Recognition of a Lipoyl-Binding Domain by an Antibody Fv

The target is a lipoyl-binding domain-containing protein from Croceicoccus, and the sequence used may represent just one of its domains. Its site comprises strand residues Val18, Gly20 to Trp22, Glu28, Ile35, Glu38, Met40, Ala44, Ser45 and Asp63, with loop residues Leu23 to Ser25, Lys43 and Glu62.

Target sequence: MTAVVVPADLWDDGSTAVLGTWLFSDGEQVTEGAIIAEVMRDKASYEIAAPASGTLRTHVAEDDEIALGAAIGTIE

The binder is an antibody Fv, with heavy (HC) and light (LC) variable domains each numbered sequentially.

Starting design: VH: EVQLVESGGGLVQPGGSLRLSCAASGFTFSGYYIHWVRQAPGKGLEWVAKIDTDDGDTYYADSVKGRFTISADTSKNTAYLQMNSLRAEDTAVYYCSRTKLYLLHSKLSYWGQGTLVTVSS VL: DIQMTQSPSSLSASVGDRVTITCRASQDIKYRVAWYQQKPGKAPKLLIYSARNLKSGVPSRFSGSRSGTDFTLTISSLQPEDFATYYCQQANPNLPFTFGQGTKVEIK

Backbone model:
């Protein structure tokens, strides 16, 4: 079981972001390296890649506020 | 409830002008693009223009550049499409819709009922 | 501008059939495609966004897929209420939106 985290270094001012969308649904199979989510801060979007292959479990909904380093889901 | 209501359509002669309105309710206008999409009778969908409600930047399809102007008044929660130098091919139902700013993808999940513009002599 | 080449332009099918509609983007647009259903006299209705994501409330018989620049909308078991015209759309907000030409689905 591997956590899907927002990398702590995506931006440098420590501000929070929003989960813009999930590109895969809760319960779907994902392949390591596939882009599975977008997070949005200010005027920029960032793609989040699957850290491993397996079943995605989403822990946050679209539009939820999230912080750098936060776990937004797991791969089982 | 998110709503978008288009108005201002009508009959106009070629070369004429018309201003459409898109009145929004149920959401804060800031943080969104507002779009106009049109559909000629019996034809497909054509995107026309959008406005970034945060910074006011505007974008147009090539078919309308120089003739149409999109604007927004956030205090009235309303967007506008000023259409000048109208041509017969501008005859269409005009819809407004919205997308969230700054995502790498967009979805037009809310549409008004549309307003008909007819350009005919 | 990104051209979205949609096919077929029309099709006829029976209730219960599997229906497939395809759309090819003229350039790589990754996952940035939406699909819409439109019934006569009505505004378009979003079905699929981000190539594969089903909008809330849309029946699970609808699905989307991507292979490179080829995108597919599938109706696994056609129902009478699925009589409509379907459009794909280039949905990258940094480019002008463009729509496919539409596919009219007729129920036999």
């Amino acid at each position: 079981m591997t956590a899907v985290v927002v990398p702590a270094d995506l931006w440098d001012d420590g501000s929070t972001a929003v989960l813009g969308t999930w590109l895969f649904s809760d319960g779907e199979q994902v392949t390591e390296g596939a882009i599975i989510a977008e997070v949005m801060r200010d005027k920029a979007s960032y793609e989040i890649a699957a850290p491993a292959s397996g079943t995605l479990r989403t822990h946050v909904a679209e539009d939820d506020e999230i912080a750098l380093g936060a776990a937004i889901g797991t791969i089982e | 409830e998110v709503q978008l209501v288009e108005s201002g359509g009508g009959l106009v002669q070629p070369g004429g002008s018309l201003r459409l309105s898109c009145a929004a309710s149920g959401f804060t206008f800031s943080g969104y693009y507002i779009h106009w999409v049109r559909q000629a009778p019996g034809k497909g969908l054509e995107w026309v223009a959008k406005i970034d409600t945060d910074d006011g930047d505007t974008y147009y399809a090539d078919s309308v550049k120089g003739r149409f102007t999109i604007s927004a008044d956030t205090s009235k929660n309303t967007a506008y499409l000023q259409m000048n130098s109208l041509r017969a091919e501008d005859t269409a139902v005009y819809y407004c819709s919205r997308t969230k700013l700054y995502l790498l993808h967009s979805k037009l999940s809310y549409w008004g009922q549309g307003t008909l513009v007819t350009v005919s002599s | 501008d990104i051209q979205m080449t949609q096919s077929p332009s029309s099709l006829s099918a029976s209730v219960g059939d599997r229906v497939t509609i395809t759309c090819r983007a003229s350039q790589d647009i990754k996952y940035r495609v939406a699909w819409y259903q439109q019934k006569p006299g009505k505004a378009p209705k979003l079905l699929i966004y981000s190539a594969r994501n089903l909008k809330s409330g849309v029946p699970s018989r609808f699905s989307g897929s991507r292979s490179g620049t080829d995108f597919t909308l599938t109706i696994s078991s056609l129902q009478p209420e699925d009589f409509a015209t379907y459009y794909c759309q280039q949905a990258n907000p940094n480019l002008p939106f463009t729509f496919g030409q539409g596919t009219k689905v007729e129920i036999k």

All structures and effects here are computed predictions, and none is measured. Each design is made from, and compared with, the best so far, called the working design.

Upon HC L103I, the complex is predicted to form less readily. HC Leu103, in CDR-H3, rests against target Gly20 and Met40, whereas the isoleucine variant cannot be placed reliably. Branching close to the backbone may fit this spot poorly.

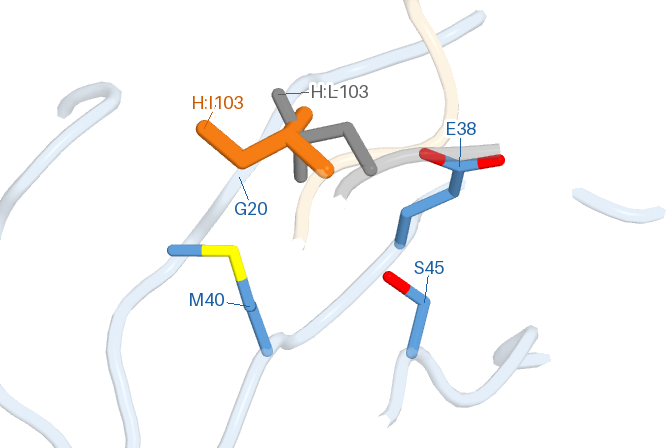
HC L103I, laid onto the earlier pose near target Gly20, Glu38 and Met40, with the old side chain gray, the new one orange and target residues blue. Dashes in these pictures mark polar contacts in a single prediction; the text counts only contacts that most of the models share.

In the presence of HC L103F, predicted binding appears diminished. Again the position of the binder becomes uncertain. A rigid ring may be too bulky to lie against target Gly20 and Met40, and leucine stays.

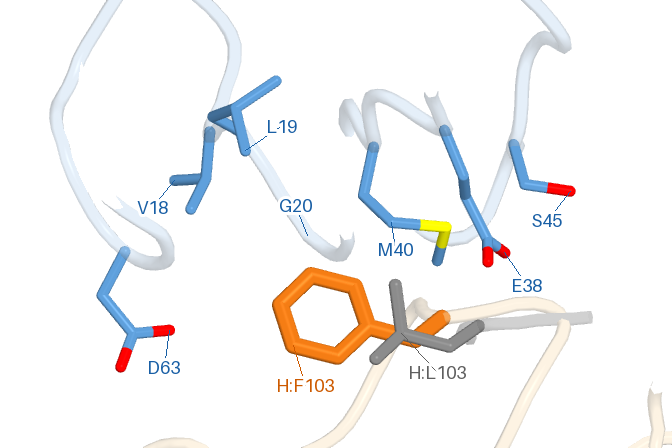
HC L103F near target Val18, Gly20, Met40 and Asp63.

The modeled complex suggests that HC K107R/LC N53K tightens binding. HC Lys107, in CDR-H3, only grazes target Glu62; arginine forms a salt bridge with it and hydrogen bonds to Thr21 and the Gly20 backbone. In CDR-L2, LC Lys53 keeps the asparagine's hydrogen bond to the target Trp22 backbone and also pairs with Glu62. Nearby, packing on target Glu38 passes from HC Leu104 to Leu103, and LC Tyr49 settles against Glu62. Charge complementarity plausibly helps, though the credit cannot be divided. Both mutations enter the working design.

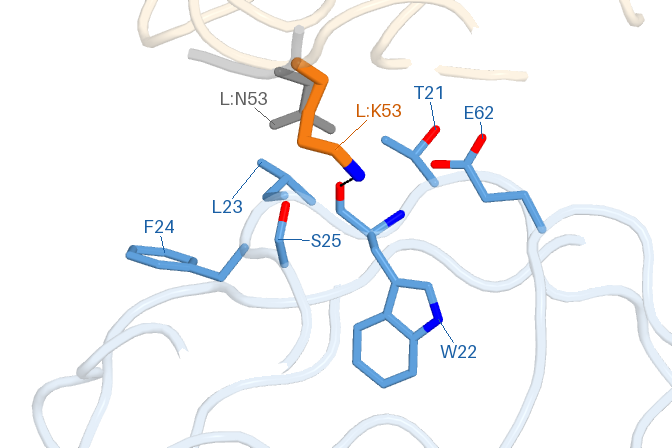
LC N53K near target Trp22, Phe24 and Glu62.

The LC K53L variant shows reduced binding in the prediction and has no dependable pose. A leucine side chain can supply neither the hydrogen bond to target Trp22 nor the salt bridge to Glu62, which suggests that lysine's polar tip matters. Lysine is retained.

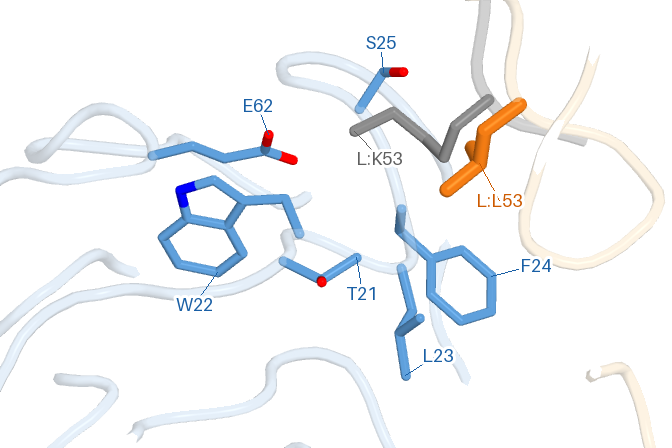
LC K53L near target Trp22, Phe24 and Glu62.

The next design, HC D55W/Y102L, is expected to bind more weakly than the working design. HC Asp55, in CDR-H2, has no stable target contact, while HC Tyr102, in CDR-H3, lies against target Lys43 and Ala44 and makes a backbone hydrogen bond to Ser45. The variant's placement is unresolved. Either the lost tyrosine ring or the added tryptophan could be responsible, and neither mutation is kept.

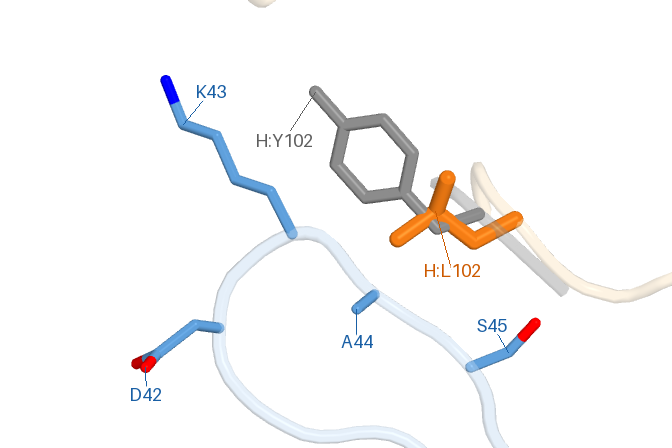
HC Y102L near target Lys43, Ala44 and Ser45.

The HC Y102F variant roughly keeps its predicted affinity. Phenylalanine preserves the packing against target Lys43 and Ala44, although the backbone hydrogen bond to Ser45 disappears. The ring thus seems to matter more than the hydroxyl. With nothing gained, tyrosine remains.

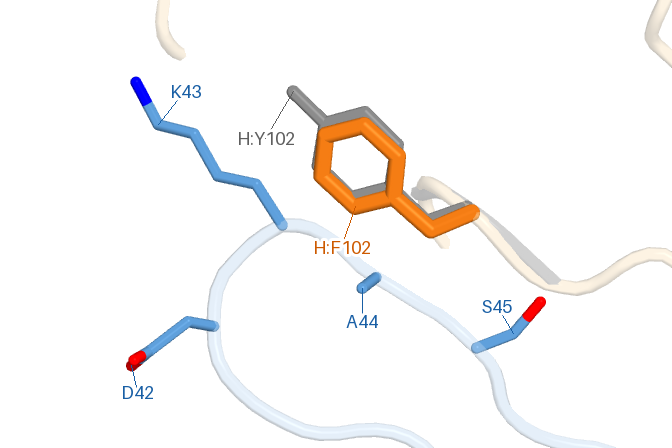
HC Y102F near target Lys43, Ala44 and Ser45.

Upon HC K100R, the modeled complex forms more readily. Lysine at this CDR-H3 position already makes a salt bridge with target Asp63. Arginine maintains it and also leans on Met40, probably because its broad, flat guanidinium group can pair with a carboxylate while covering nonpolar surface. The mutation is carried forward.

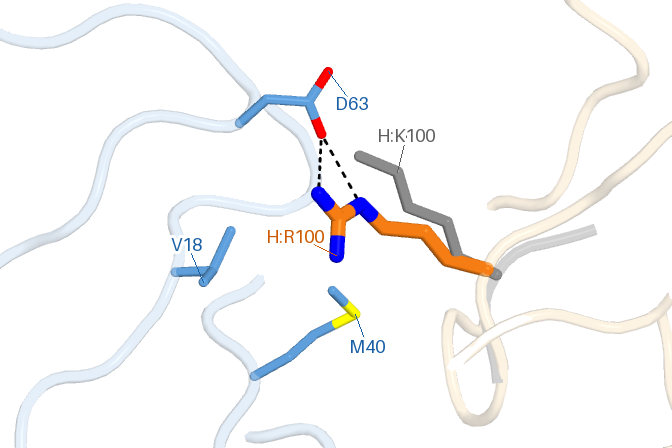
HC K100R near target Val18, Met40 and Asp63.

In the presence of HC D54G/R107S, predicted binding appears greatly diminished, and no reliable pose emerges. HC Asp54, in CDR-H2, only brushes target Lys43, whereas HC Arg107 engages Gly20, Thr21 and Glu62. Serine is too short to span that network and has no charge, making it the likelier cause, although the glycine may contribute. Both mutations are discarded.

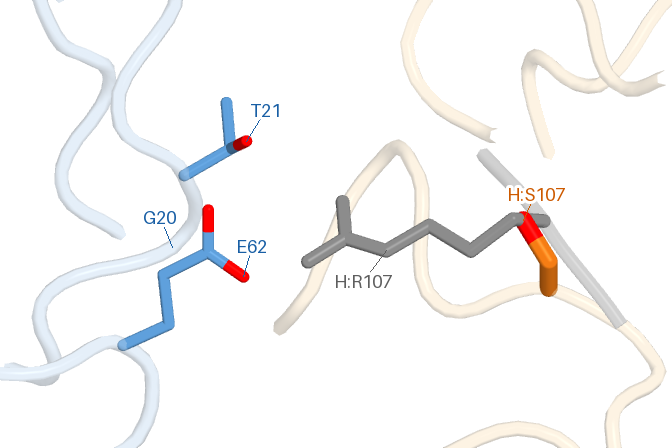
HC R107S near target Gly20, Thr21 and Glu62.

The modeled complex suggests that HC Y102R loosens binding. In the current working design, tyrosine contacts target Lys43 and Ala44. Arginine stays against Lys43 and restores the backbone hydrogen bond to Ser45, but loses Ala44. Poorer packing and a positive charge beside the target lysine may outweigh that bond, so tyrosine stays.

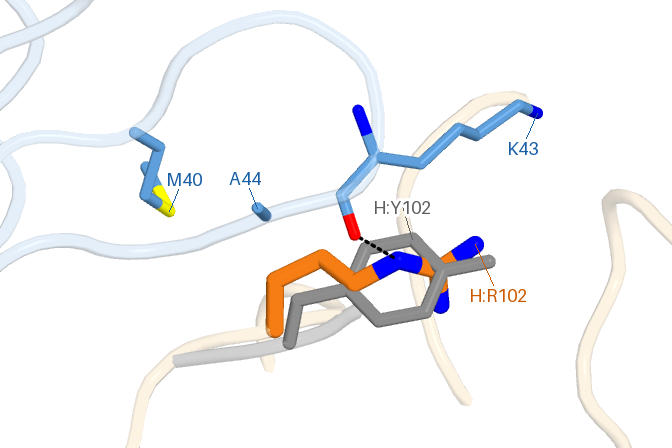
HC Y102R near target Met40, Lys43 and Ala44.

The LC Y31R variant shows improved binding in the prediction. LC Tyr31, in CDR-L1, contacts target Leu23, Glu38 and Glu47 in the starting design but by now has no persistent partner. Arginine makes only glancing contact with Leu23 and Phe24, too little to explain the gain; general attraction to the acidic target is one possibility. It joins the working design.

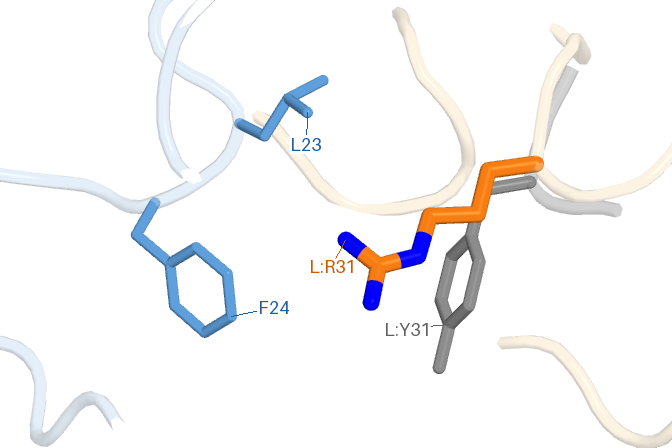
LC Y31R near target Leu23 and Phe24.

Another design, HC D52N/L103A, is expected to bind more weakly than the working design. Neither residue at HC 52, in CDR-H2, steadily engages the target. HC Leu103 covers target Gly20, Glu38 and Met40, but alanine reaches only Met40. HC His105 also loses its backbone hydrogen bond to Glu38, while HC Leu104 gains contact with Glu47. Reduced coverage is a plausible cause, though the mutations are not separated here. Neither is adopted.

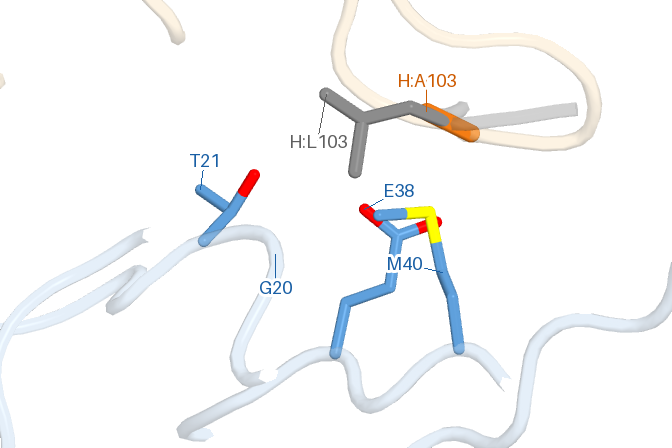
HC L103A near target Gly20, Glu38 and Met40.

The HC S106G variant essentially keeps its predicted affinity. Although the position lies in CDR-H3, neither serine nor glycine holds a contact with the target, which fits the neutral result. Serine remains.

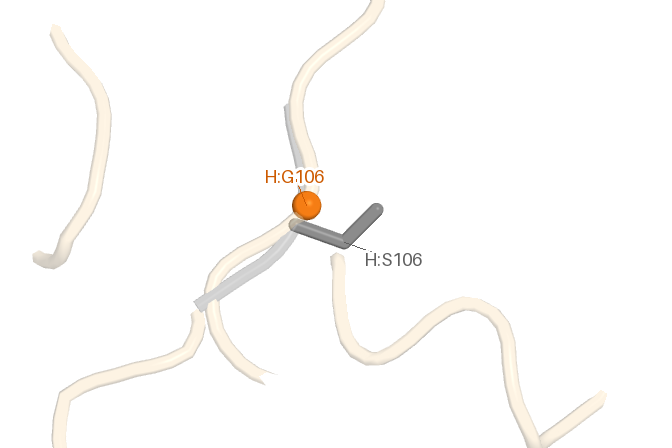
HC S106G, with no target residue close enough to be drawn.

Upon HC L101E/L103R, the complex is predicted to form more readily. At HC 101, in CDR-H3, leucine and glutamate alike scarcely reach target Met40. HC Arg103 gives up leucine's contact with Glu38 but still lies against Gly20 and Met40, adding a hydrogen bond to the Gly20 backbone and a salt bridge to Asp63. Its slender, flexible chain may fit where isoleucine and phenylalanine seem not to, while reaching farther than alanine. The contacts point to arginine, but its effect is not isolated. Both mutations are carried forward.

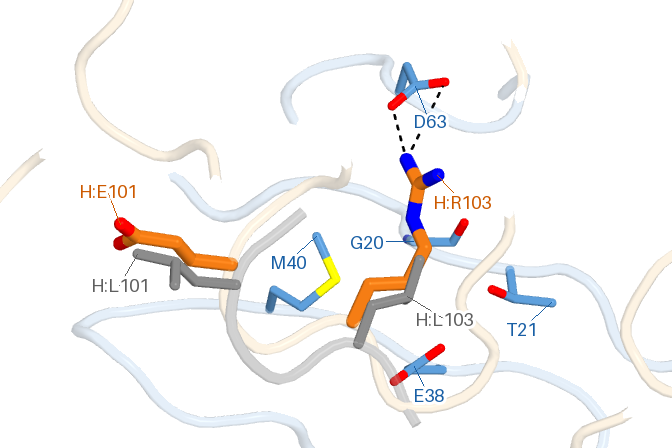
HC L101E/L103R near target Gly20, Met40 and Asp63.

In the presence of LC V33L, predicted binding appears unaffected. Neither side chain at this CDR-L1 position makes lasting contact with the target, and valine is kept.

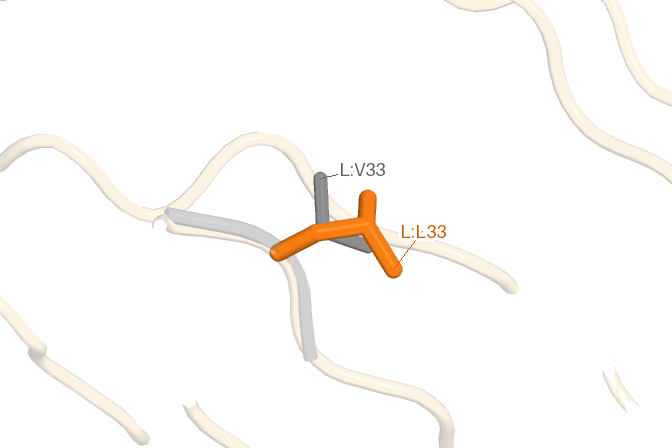
LC V33L, with no target residue close enough to be drawn.

The modeled complex suggests that LC L95Y does not appreciably change binding. Like leucine, tyrosine at this CDR-L3 position finds no regular partner on the target, so the working design stands.

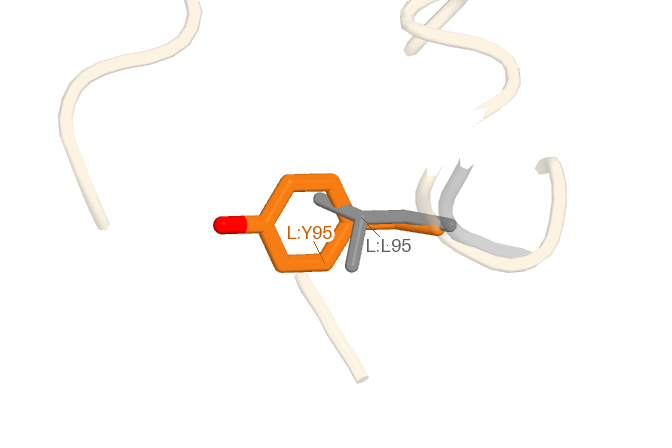
LC L95Y, with no target residue close enough to be drawn.

The best design overall carries HC K100R/L101E/L103R/K107R and LC Y31R/N53K. It is predicted to bind far better than the starting design, with moderate confidence in the modeled interface.

Final design: VH: EVQLVESGGGLVQPGGSLRLSCAASGFTFSGYYIHWVRQAPGKGLEWVAKIDTDDGDTYYADSVKGRFTISADTSKNTAYLQMNSLRAEDTAVYYCSRTREYRLHSRLSYWGQGTLVTVSS VL: DIQMTQSPSSLSASVGDRVTITCRASQDIKRRVAWYQQKPGKAPKLLIYSARKLKSGVPSRFSGSRSGTDFTLTISSLQPEDFATYYCQQANPNLPFTFGQGTKVEIK

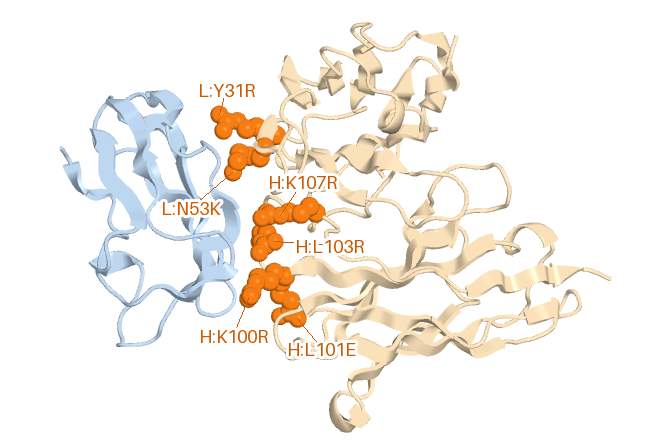
The whole final complex, with the target pale blue, the binder pale orange and side chains that differ from the start as orange spheres.

The predictions favor an interface carried by CDR-H3 and CDR-L2, with long, positively charged side chains that meet the target's carboxylates while also packing or hydrogen bonding. HC Arg100 and Arg103 share target Asp63 and Met40. HC Arg107 and LC Lys53 share Glu62 and bond to the backbone of Gly20 and Trp22, respectively. Around them, the unmutated LC Arg52 pairs with target Glu28, LC Tyr49 contacts Thr21 and Glu62, and HC Leu104 and His105 make backbone hydrogen bonds to Glu38. Arginine is also preferred at LC 31, for less clear reasons.

Positive charge is not favored everywhere: beside target Lys43 and Ala44, HC 102 does best with tyrosine or phenylalanine. The predictions argue against isoleucine or phenylalanine at HC 103 and leucine at LC 53, and, on evidence from paired mutations only, against short side chains at HC 103 and 107. The substitutions tried at HC 106, LC 33 and LC 95, which lack steady target contacts, offer no predicted benefit.